Designing a nanobody against an Aeromonas ParB domain protein

The target is a ParB N-terminal domain-containing protein from Aeromonas, possibly a single domain of it.

Target sequence: MHFSNNYEVELVLVSSLKHIERFSAKRARWLANRIKKDGVWRVPLALDHEHNLVLDGQHRMEAAKLLGLSHVPVIRYNYAKLNIRSLRKKYFFNWAIVSERALKGDIYPYKTVKHYFPEDSTHQCHILLSELVL

Starting nanobody: QVQLVESGGGLVQAGGSLRLSCAASGSLFDVFTVGWYRQAPGKQRELVAAIIFDGKTIYADSVKGRFTLSRDNAKNTVYLQMNSLKPEDTAVYYCNVRLDGDYWGQGTQVTVSS

Here is the predicted structure of the unmutated complex.
Amino acid sequence: MHFSNNYEVELVLVSSLKHIERFSAKRARWLANRIKKDGVWRVPLALDHEHNLVLDGQHRMEAAKLLGLSHVPVIRYNYAKLNIRSLRKKYFFNWAIVSERALKGDIYPYKTVKHYFPEDSTHQCHILLSELVL
Amino acid sequence: QVQLVESGGGLVQAGGSLRLSCAASGSLFDVFTVGWYRQAPGKQRELVAAIIFDGKTIYADSVKGRFTLSRDNAKNTVYLQMNSLKPEDTAVYYCNVRLDGDYWGQGTQVTVSS
Repeated sequence: MHFSNNYEVELVLVSSLKHIERFSAKRARWLANRIKKDGVWRVPLALDHEHNLVLDGQHRMEAAKLLGLSHVPVIRYNYAKLNIRSLRKKYFFNWAIVSERALKGDIYPYKTVKHYFPEDSTHQCHILLSELVL
Repeated sequence: QVQLVESGGGLVQAGGSLRLSCAASGSLFDVFTVGWYRQAPGKQRELVAAIIFDGKTIYADSVKGRFTLSRDNAKNTVYLQMNSLKPEDTAVYYCNVRLDGDYWGQGTQVTVSS
């Protein structure tokens, strides 16, 4: 019997998350309005296993902060096993370099790091925003 | 875009009360959150009280039952009523508004003597 990685959704403190690249404040506000209107959180953030680095969801992280949520839904990944690519010709990196920069607070410009996730790992959730204020 | 001015801080004896005010230069109707943070010397800035996205008010455990957050939308003003003050409440208190980012006031000093 094949077991895929168990990509379970868990709740993580917003204050513990770390950006790996910059984001658009305008897009974060737009997204916060959409999530507020929807009343539910549908798309988990993608984090690494060890450091709460946000591999996907920079704007969702900021939207949660704007909304005053204490927690967000996430799915964790072994970063070393993910394929990543630079979207900018002047930046060359692997997962370890991206991680090191994020931990130092020396993050990349907006739209720099592209991650590829297993297709069976990208699923939605349906969590009421009232359940994300703890 | 949004300017915030705190007032109402000062020196007060333990057990006393203060009311902090935060006047906003713009409308507070469309903001996602509004509230108060505080920072004591050598410590990180911490949440005191906030009105969040659904209009619910949240309080830090250390201030529950003693502090009351309220707002007057007609005046674009947020109030923090602080009762039963303790020396541990001594800090600079900052008004915070979240709209397209964080907006902060200059802070107002609250000092509670024993």

The site combines helical residues, including Arg29, Lys36, Lys65 to Leu67 and Leu129, with loop residues Gly68, Leu69 and Val133. Numbering is sequential along each chain, without an antibody scheme. Every structure and outcome here is computed rather than measured. All mutations are in the nanobody, and each round is compared with the reference, the best design so far.

Round 1. Val34 in CDR1 and Lys56 in CDR2 make no steady target contact. True or false: V34T+K56R changes binding very little.

Prediction: False; binding improves, and both mutations enter the reference. Thr34 makes no steady contact, but Arg56 rests against target Val133, and binder Thr33 gains hydrogen bonds to the backbone of target Leu67 and Gly68. Either mutation may help seat the loops.

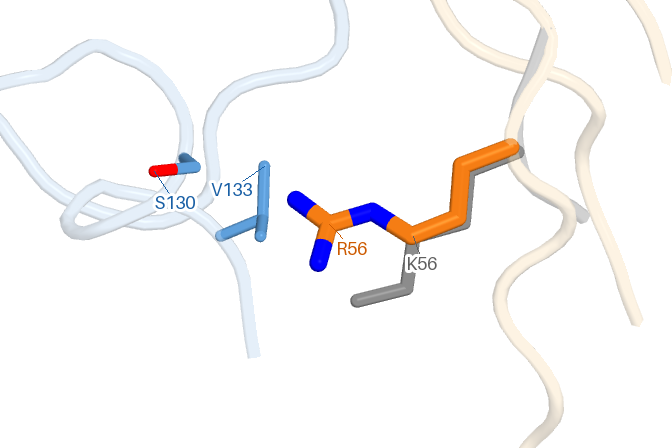
K56R beside target Ser130 and Val133, with the old side chain gray, the new one orange and target residues blue. Only one of the repeated predictions is pictured each time, with dashes for its possible hydrogen bonds; a bond that most other predictions lack is treated as absent in the text.

Round 2. Phe32 contacts target Arg29, Ala32, Asn33, Lys36, Leu66 and Leu67, while Phe53 meets target Lys36, Leu67, Leu69 and Leu129. Would ordering F32Q+F53V give me a better binder?

Prediction: No, a worse one. The nanobody shifts, with Gln32 keeping only target Leu67 and Val53 only target Lys36. A polar amide and a short branch probably cannot cover the leucines as two rings do.

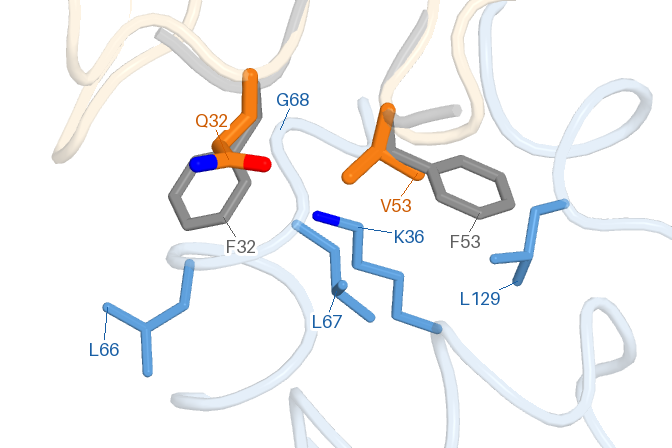
F32Q+F53V near target Lys36, Leu67 and Leu129, with the old binder overlaid on the new pose.

Round 3. Arg56 lies against target Val133, and Gly101 in CDR3 grazes target Leu66. Please excuse the basic question, but what does R56L+G101K do to affinity?

Prediction: Reduces it greatly. No reliable binding pose emerges, so contacts cannot explain the loss.

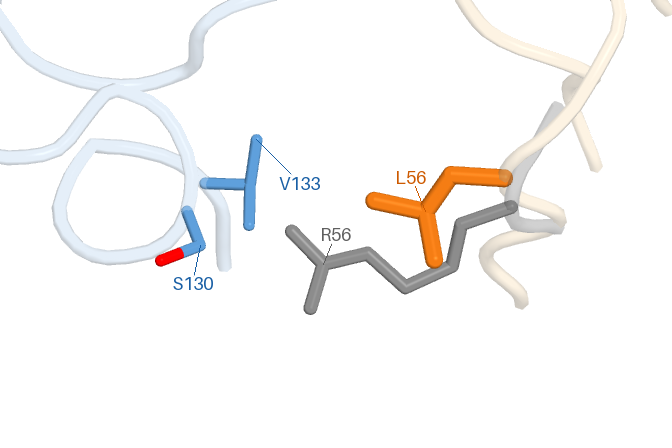
R56L overlaid on the reference pose, beside target Ser130 and Val133.

Round 4. Arg98 hydrogen-bonds to the backbone of target Lys65 and touches Leu66, while Leu99 leans on target Arg29. Could you help me understand how R98Y+L99M affects recognition?

Prediction: Recognition suffers badly. Tyr98 bonds to target Glu62 and touches Lys65 and Leu66, but the backbone bond is gone. Met99 only brushes target Leu66, and binder Phe32 loses target Arg29. The new contacts apparently cannot replace the old.

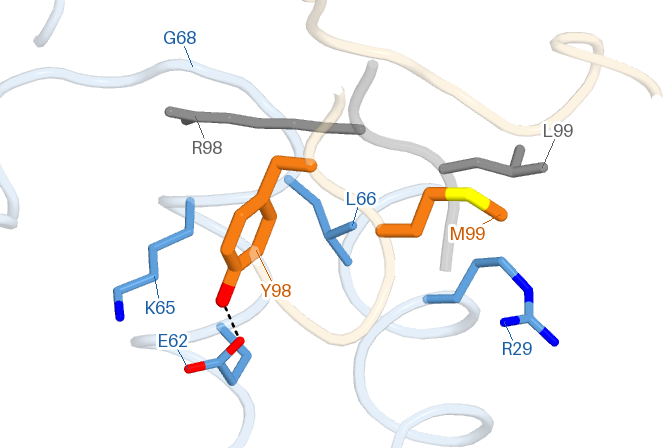
R98Y+L99M near target Arg29, Glu62, Lys65 and Leu66.

Round 5. Phe53 covers the target's leucines, and Leu99 meets its Arg29. Would F53R+L99F be expected to raise or lower binding?

Prediction: Lower it sharply, most likely. The pose is uncertain, though a charged arginine plausibly suits the leucine patch poorly.

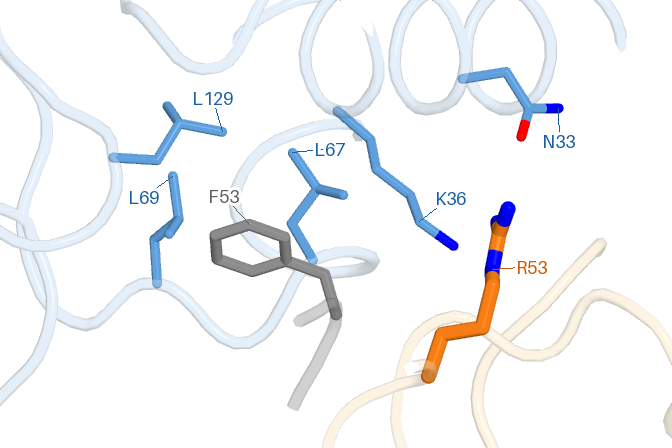
F53R overlaid on the reference pose, near target Lys36, Leu67, Leu69 and Leu129.

Round 6. Thr33 hydrogen-bonds to the backbone of target Leu66, Leu67 and Gly68, while Gly101 skims that same Leu66. True or false: T33M+G101Y changes binding very little.

Prediction: False; binding deteriorates greatly. Both new side chains make only glancing contact, and binder Phe32 and Ile52 lose some packing, although binder Asp30 gains a salt bridge to target Lys36. Losing the threonine hydroxyl is a likely cause.

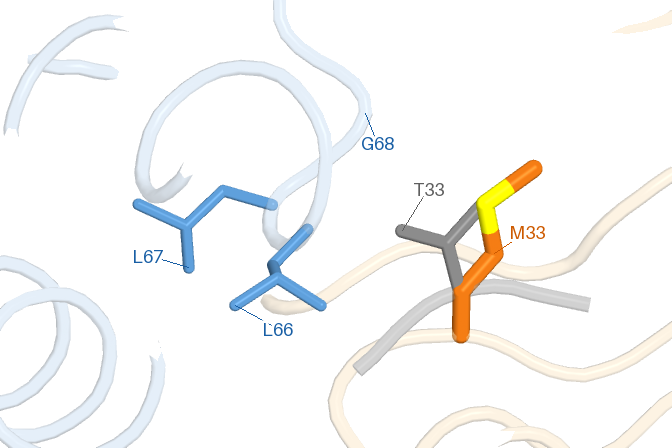
T33M beside target Leu66, Leu67 and Gly68.

Round 7. Ile52 sits against target Gly68 and Val133, while Asp100 lightly touches target Ala25, Arg29 and Leu66. Would ordering I52T+D100L give me a better binder?

Prediction: No, a far worse one, with no dependable pose. Less nonpolar bulk at position 52, or the loss of an acid near target Arg29, could be responsible.

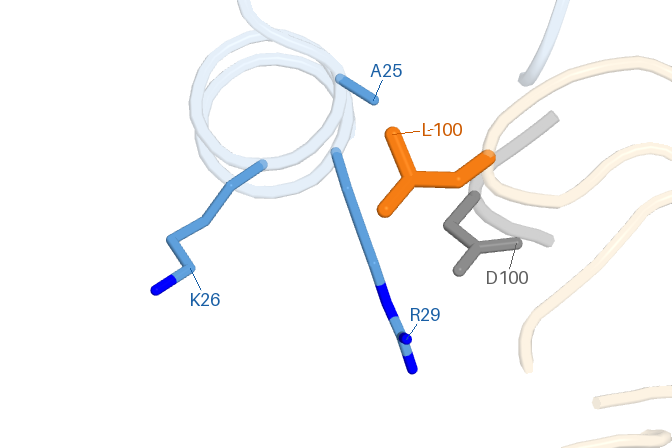
D100L overlaid on the reference pose, near target Ala25, Lys26 and Arg29.

Round 8. Ile52 touches target Gly68 and Val133, and Phe53 adds a backbone hydrogen bond with target Leu67 to its packing. What does I52L+F53Y do to affinity?

Prediction: Reduces it. Leu52 loses target Gly68, Tyr53 loses target Leu69 and the backbone bond, and binder Thr33 loses its bonds to the target backbone. Even conservative changes here seem able to unseat the neighbouring loop.

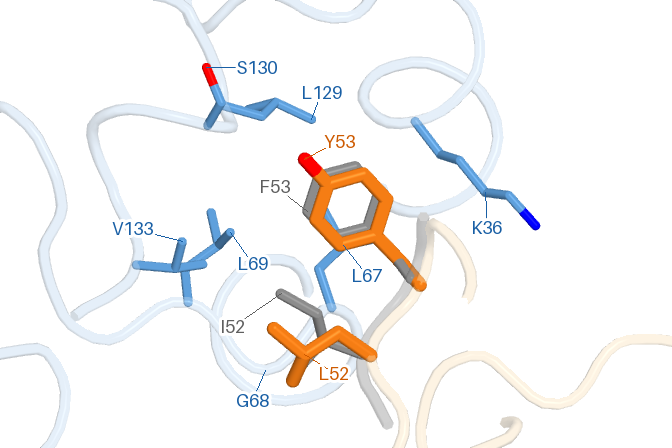
I52L+F53Y near target Leu67, Gly68, Leu69, Leu129 and Val133.

Round 9. Arg56 contacts target Val133, and Asp100 brushes the target helix around Arg29. How does R56Y+D100E affect recognition?

Prediction: Recognition suffers severely. The nanobody cannot be placed reliably, leaving the cause unclear.

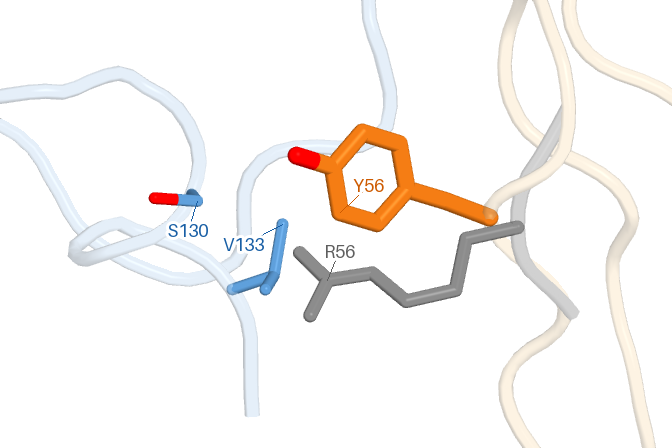
R56Y overlaid on the reference pose, beside target Ser130 and Val133.

Round 10. Asp30 just reaches target Arg29, and Arg56 rests on target Val133. Would D30F+R56T raise or lower binding?

Prediction: Lower it greatly, most likely. Each mutation removes a charge, but without a trustworthy pose neither can be blamed.

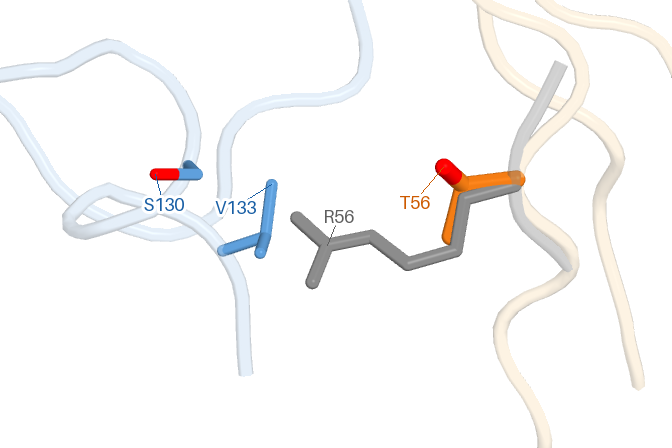
R56T overlaid on the reference pose, beside target Ser130 and Val133.

Round 11. Thr33 bonds to the target backbone, and Leu99 touches target Arg29. True or false: T33H+L99Q changes binding very little.

Prediction: False; binding deteriorates sharply, and the pose is unresolved. Histidine may be too bulky for threonine's place, and glutamine may pack less well than leucine.

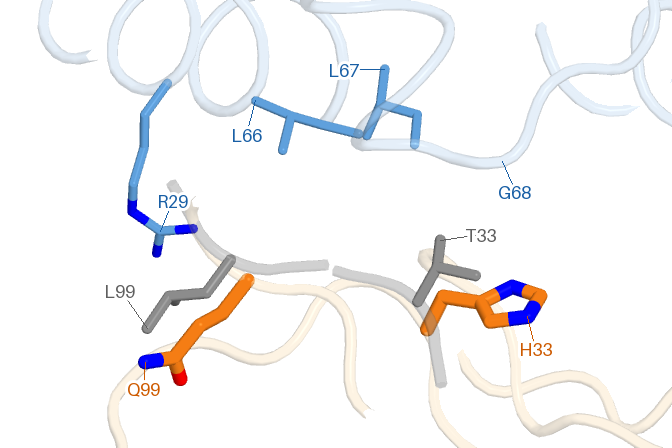
T33H+L99Q with target Arg29, Leu66, Leu67 and Gly68.

Round 12. Ile52 meets target Gly68 and Val133, and Gly101 grazes target Leu66. Would ordering I52N+G101S give me a better binder?

Prediction: No, a much worse one, lacking a reliable pose. Asparagine may be too polar beside target Val133, or CDR3 may need glycine's flexibility.

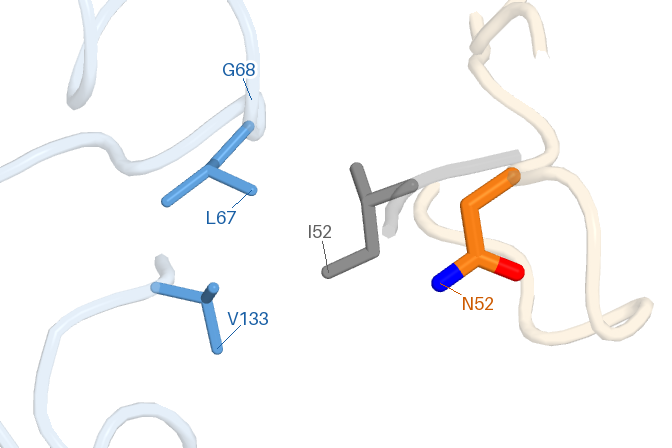
I52N overlaid on the reference pose, near target Leu67, Gly68 and Val133.

Round 13. Phe29 has no steady target contact, while Phe53 touches target Lys36 and the leucine patch. What does F29S+F53Y do to affinity?

Prediction: Raises it, and both mutations join the reference. Ser29 makes no steady contact. Tyr53 loses target Lys36 but keeps Leu67, Leu69, Leu129 and the backbone bond. These contacts do not explain the gain, and neither mutation is tested alone. The result does suggest that I52L contributes to the loss in round 8.

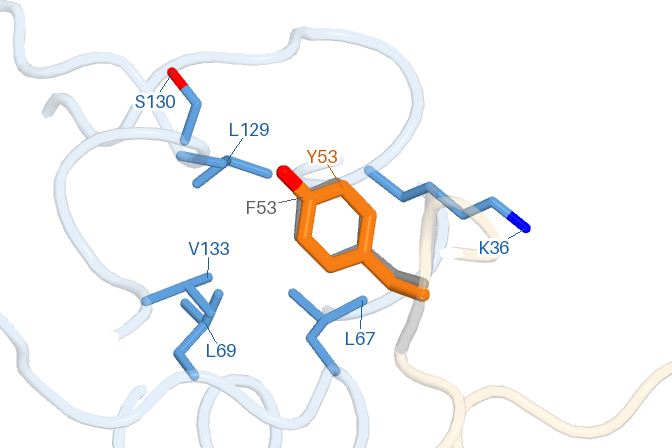
F53Y near target Lys36, Leu67, Leu69 and Leu129.

Round 14. Ile52 and Ile58 both press on target Val133, the former also on target Gly68. I wonder how I52H+I58M affects recognition.

Prediction: Recognition suffers greatly. No pose is convincing, but the branched isoleucines may fit the valine better than their replacements do.

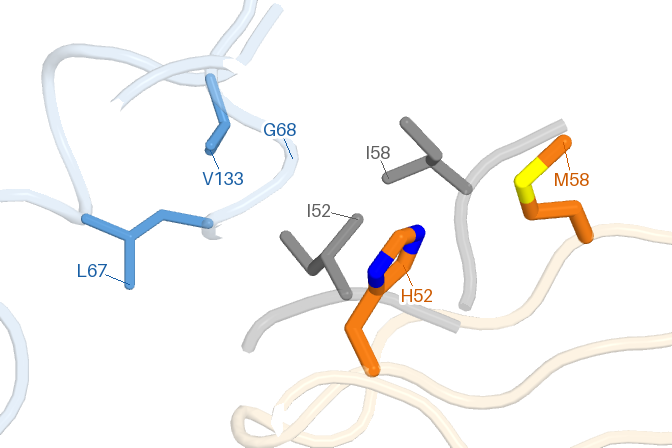
I52H+I58M with target Leu67, Gly68 and Val133.

Round 15. Tyr53 covers the target's leucine patch, and Leu99 contacts target Arg29. Would Y53H+L99M raise or lower binding?

Prediction: Lower it substantially, most likely. His53 hydrogen-bonds to target Leu67 but loses Leu69, Met99 only skims target Arg29 and Leu66, and binder Thr33 loses its bond to target Leu67. Looser packing at either mutated position could be the cause.

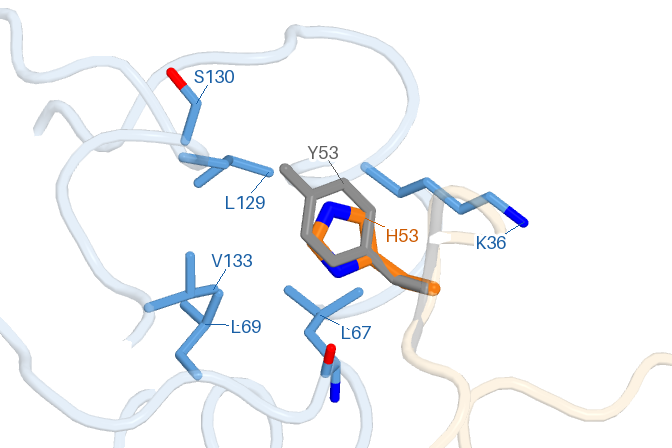
Y53H near target Lys36, Leu67, Leu69 and Leu129.

Round 16. Thr33 bonds to the target backbone from Leu66 to Gly68, and Tyr53 lies on the leucine patch. True or false: T33V+Y53F changes binding very little.

Prediction: False; binding deteriorates greatly. Val33 merely brushes that stretch, while Phe53 covers the leucines without the backbone bond. Valine resembles threonine in shape, and earlier references carry Phe53, so threonine's missing hydroxyl is the likelier cause.

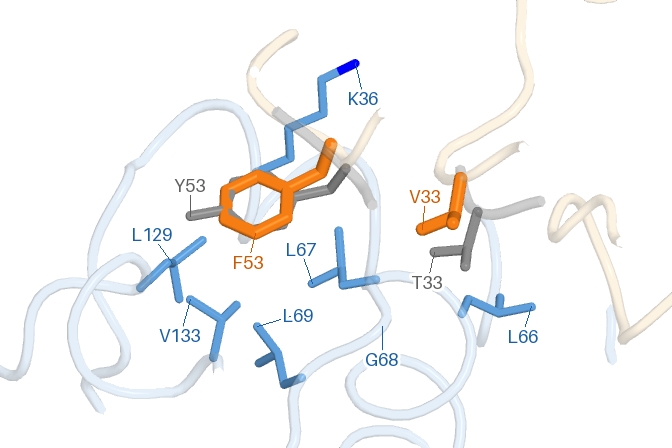
T33V+Y53F near target Leu66, Leu67, Gly68, Leu69 and Leu129.

Round 17. Phe32 spans the target helices bearing Arg29 and Leu67, and Tyr53 covers the adjoining leucines. Would ordering F32V+Y53K give me a better binder?

Prediction: No, a far worse one. The pose is uncertain, but removing both rings probably sacrifices much of the nonpolar contact.

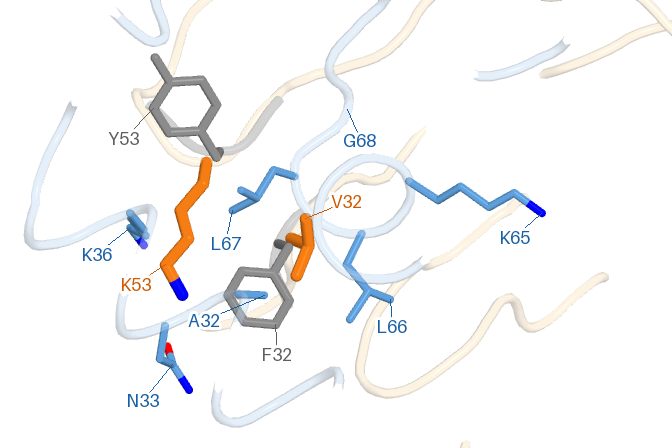
F32V+Y53K overlaid on the reference pose, near target Ala32, Lys36, Leu66 and Leu67.

Round 18. Phe32 bridges those same helices, and Ile52 touches target Gly68 and Val133. What does F32Q+I52Q do to affinity?

Prediction: Reduces it greatly, leaving no credible pose. Polar amides are probably poor substitutes at these packing positions.

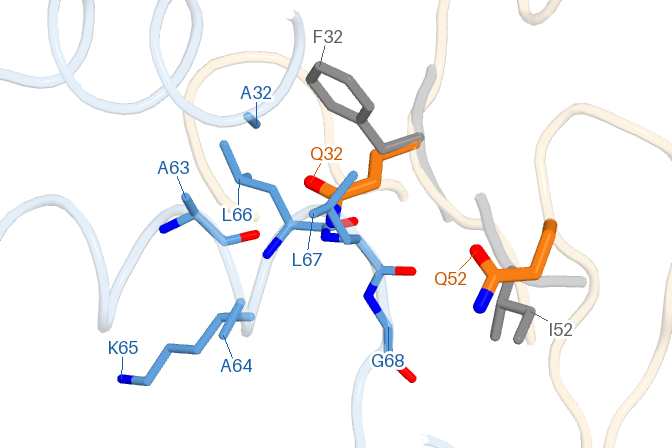
F32Q+I52Q overlaid on the reference pose, near target Ala32, Leu66, Leu67 and Gly68.

The best design comes from round 13 and carries F29S+V34T+F53Y+K56R. It is predicted to bind far better than the starting nanobody, with moderate confidence in the modelled interface.

Final nanobody: QVQLVESGGGLVQAGGSLRLSCAASGSLSDVFTTGWYRQAPGKQRELVAAIIYDGRTIYADSVKGRFTLSRDNAKNTVYLQMNSLKPEDTAVYYCNVRLDGDYWGQGTQVTVSS

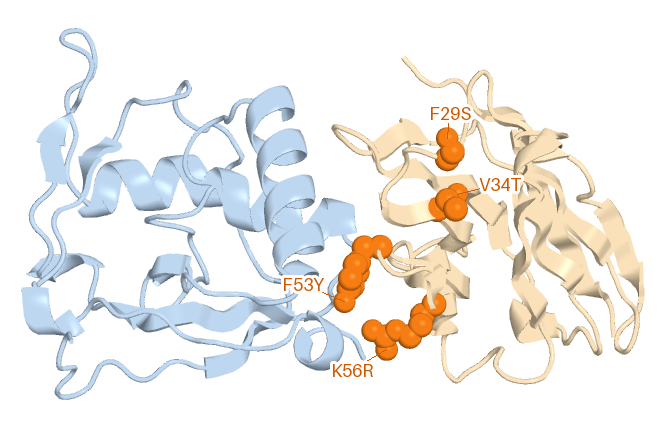
The final complex, with the target pale blue, the binder pale orange and side chains that differ from the start as orange spheres.

The predictions favor a binder that covers the target's leucines and hydrogen-bonds to the backbone beside them. In CDR1, that means an aromatic Phe32 across two helices and a small, hydroxyl-bearing Thr33 against target Leu66 to Gly68. In CDR2, it means tyrosine or phenylalanine at position 53 on target Leu67, Leu69 and Leu129, with nonpolar Ile52 and Ile58 on target Val133. In CDR3, Arg98 bonds to the backbone of target Lys65, while Leu99 and Asp100 rest against target Arg29.

They also favor keeping binder Ser29, Thr34, Arg56 and Gly101, whose roles are less clear. They disfavor removing the hydroxyl at position 33, putting small or strongly polar residues at 32 or 53, and replacing Ile52 or Leu99. Because the mutations come in pairs, each of these single-position preferences remains an inference.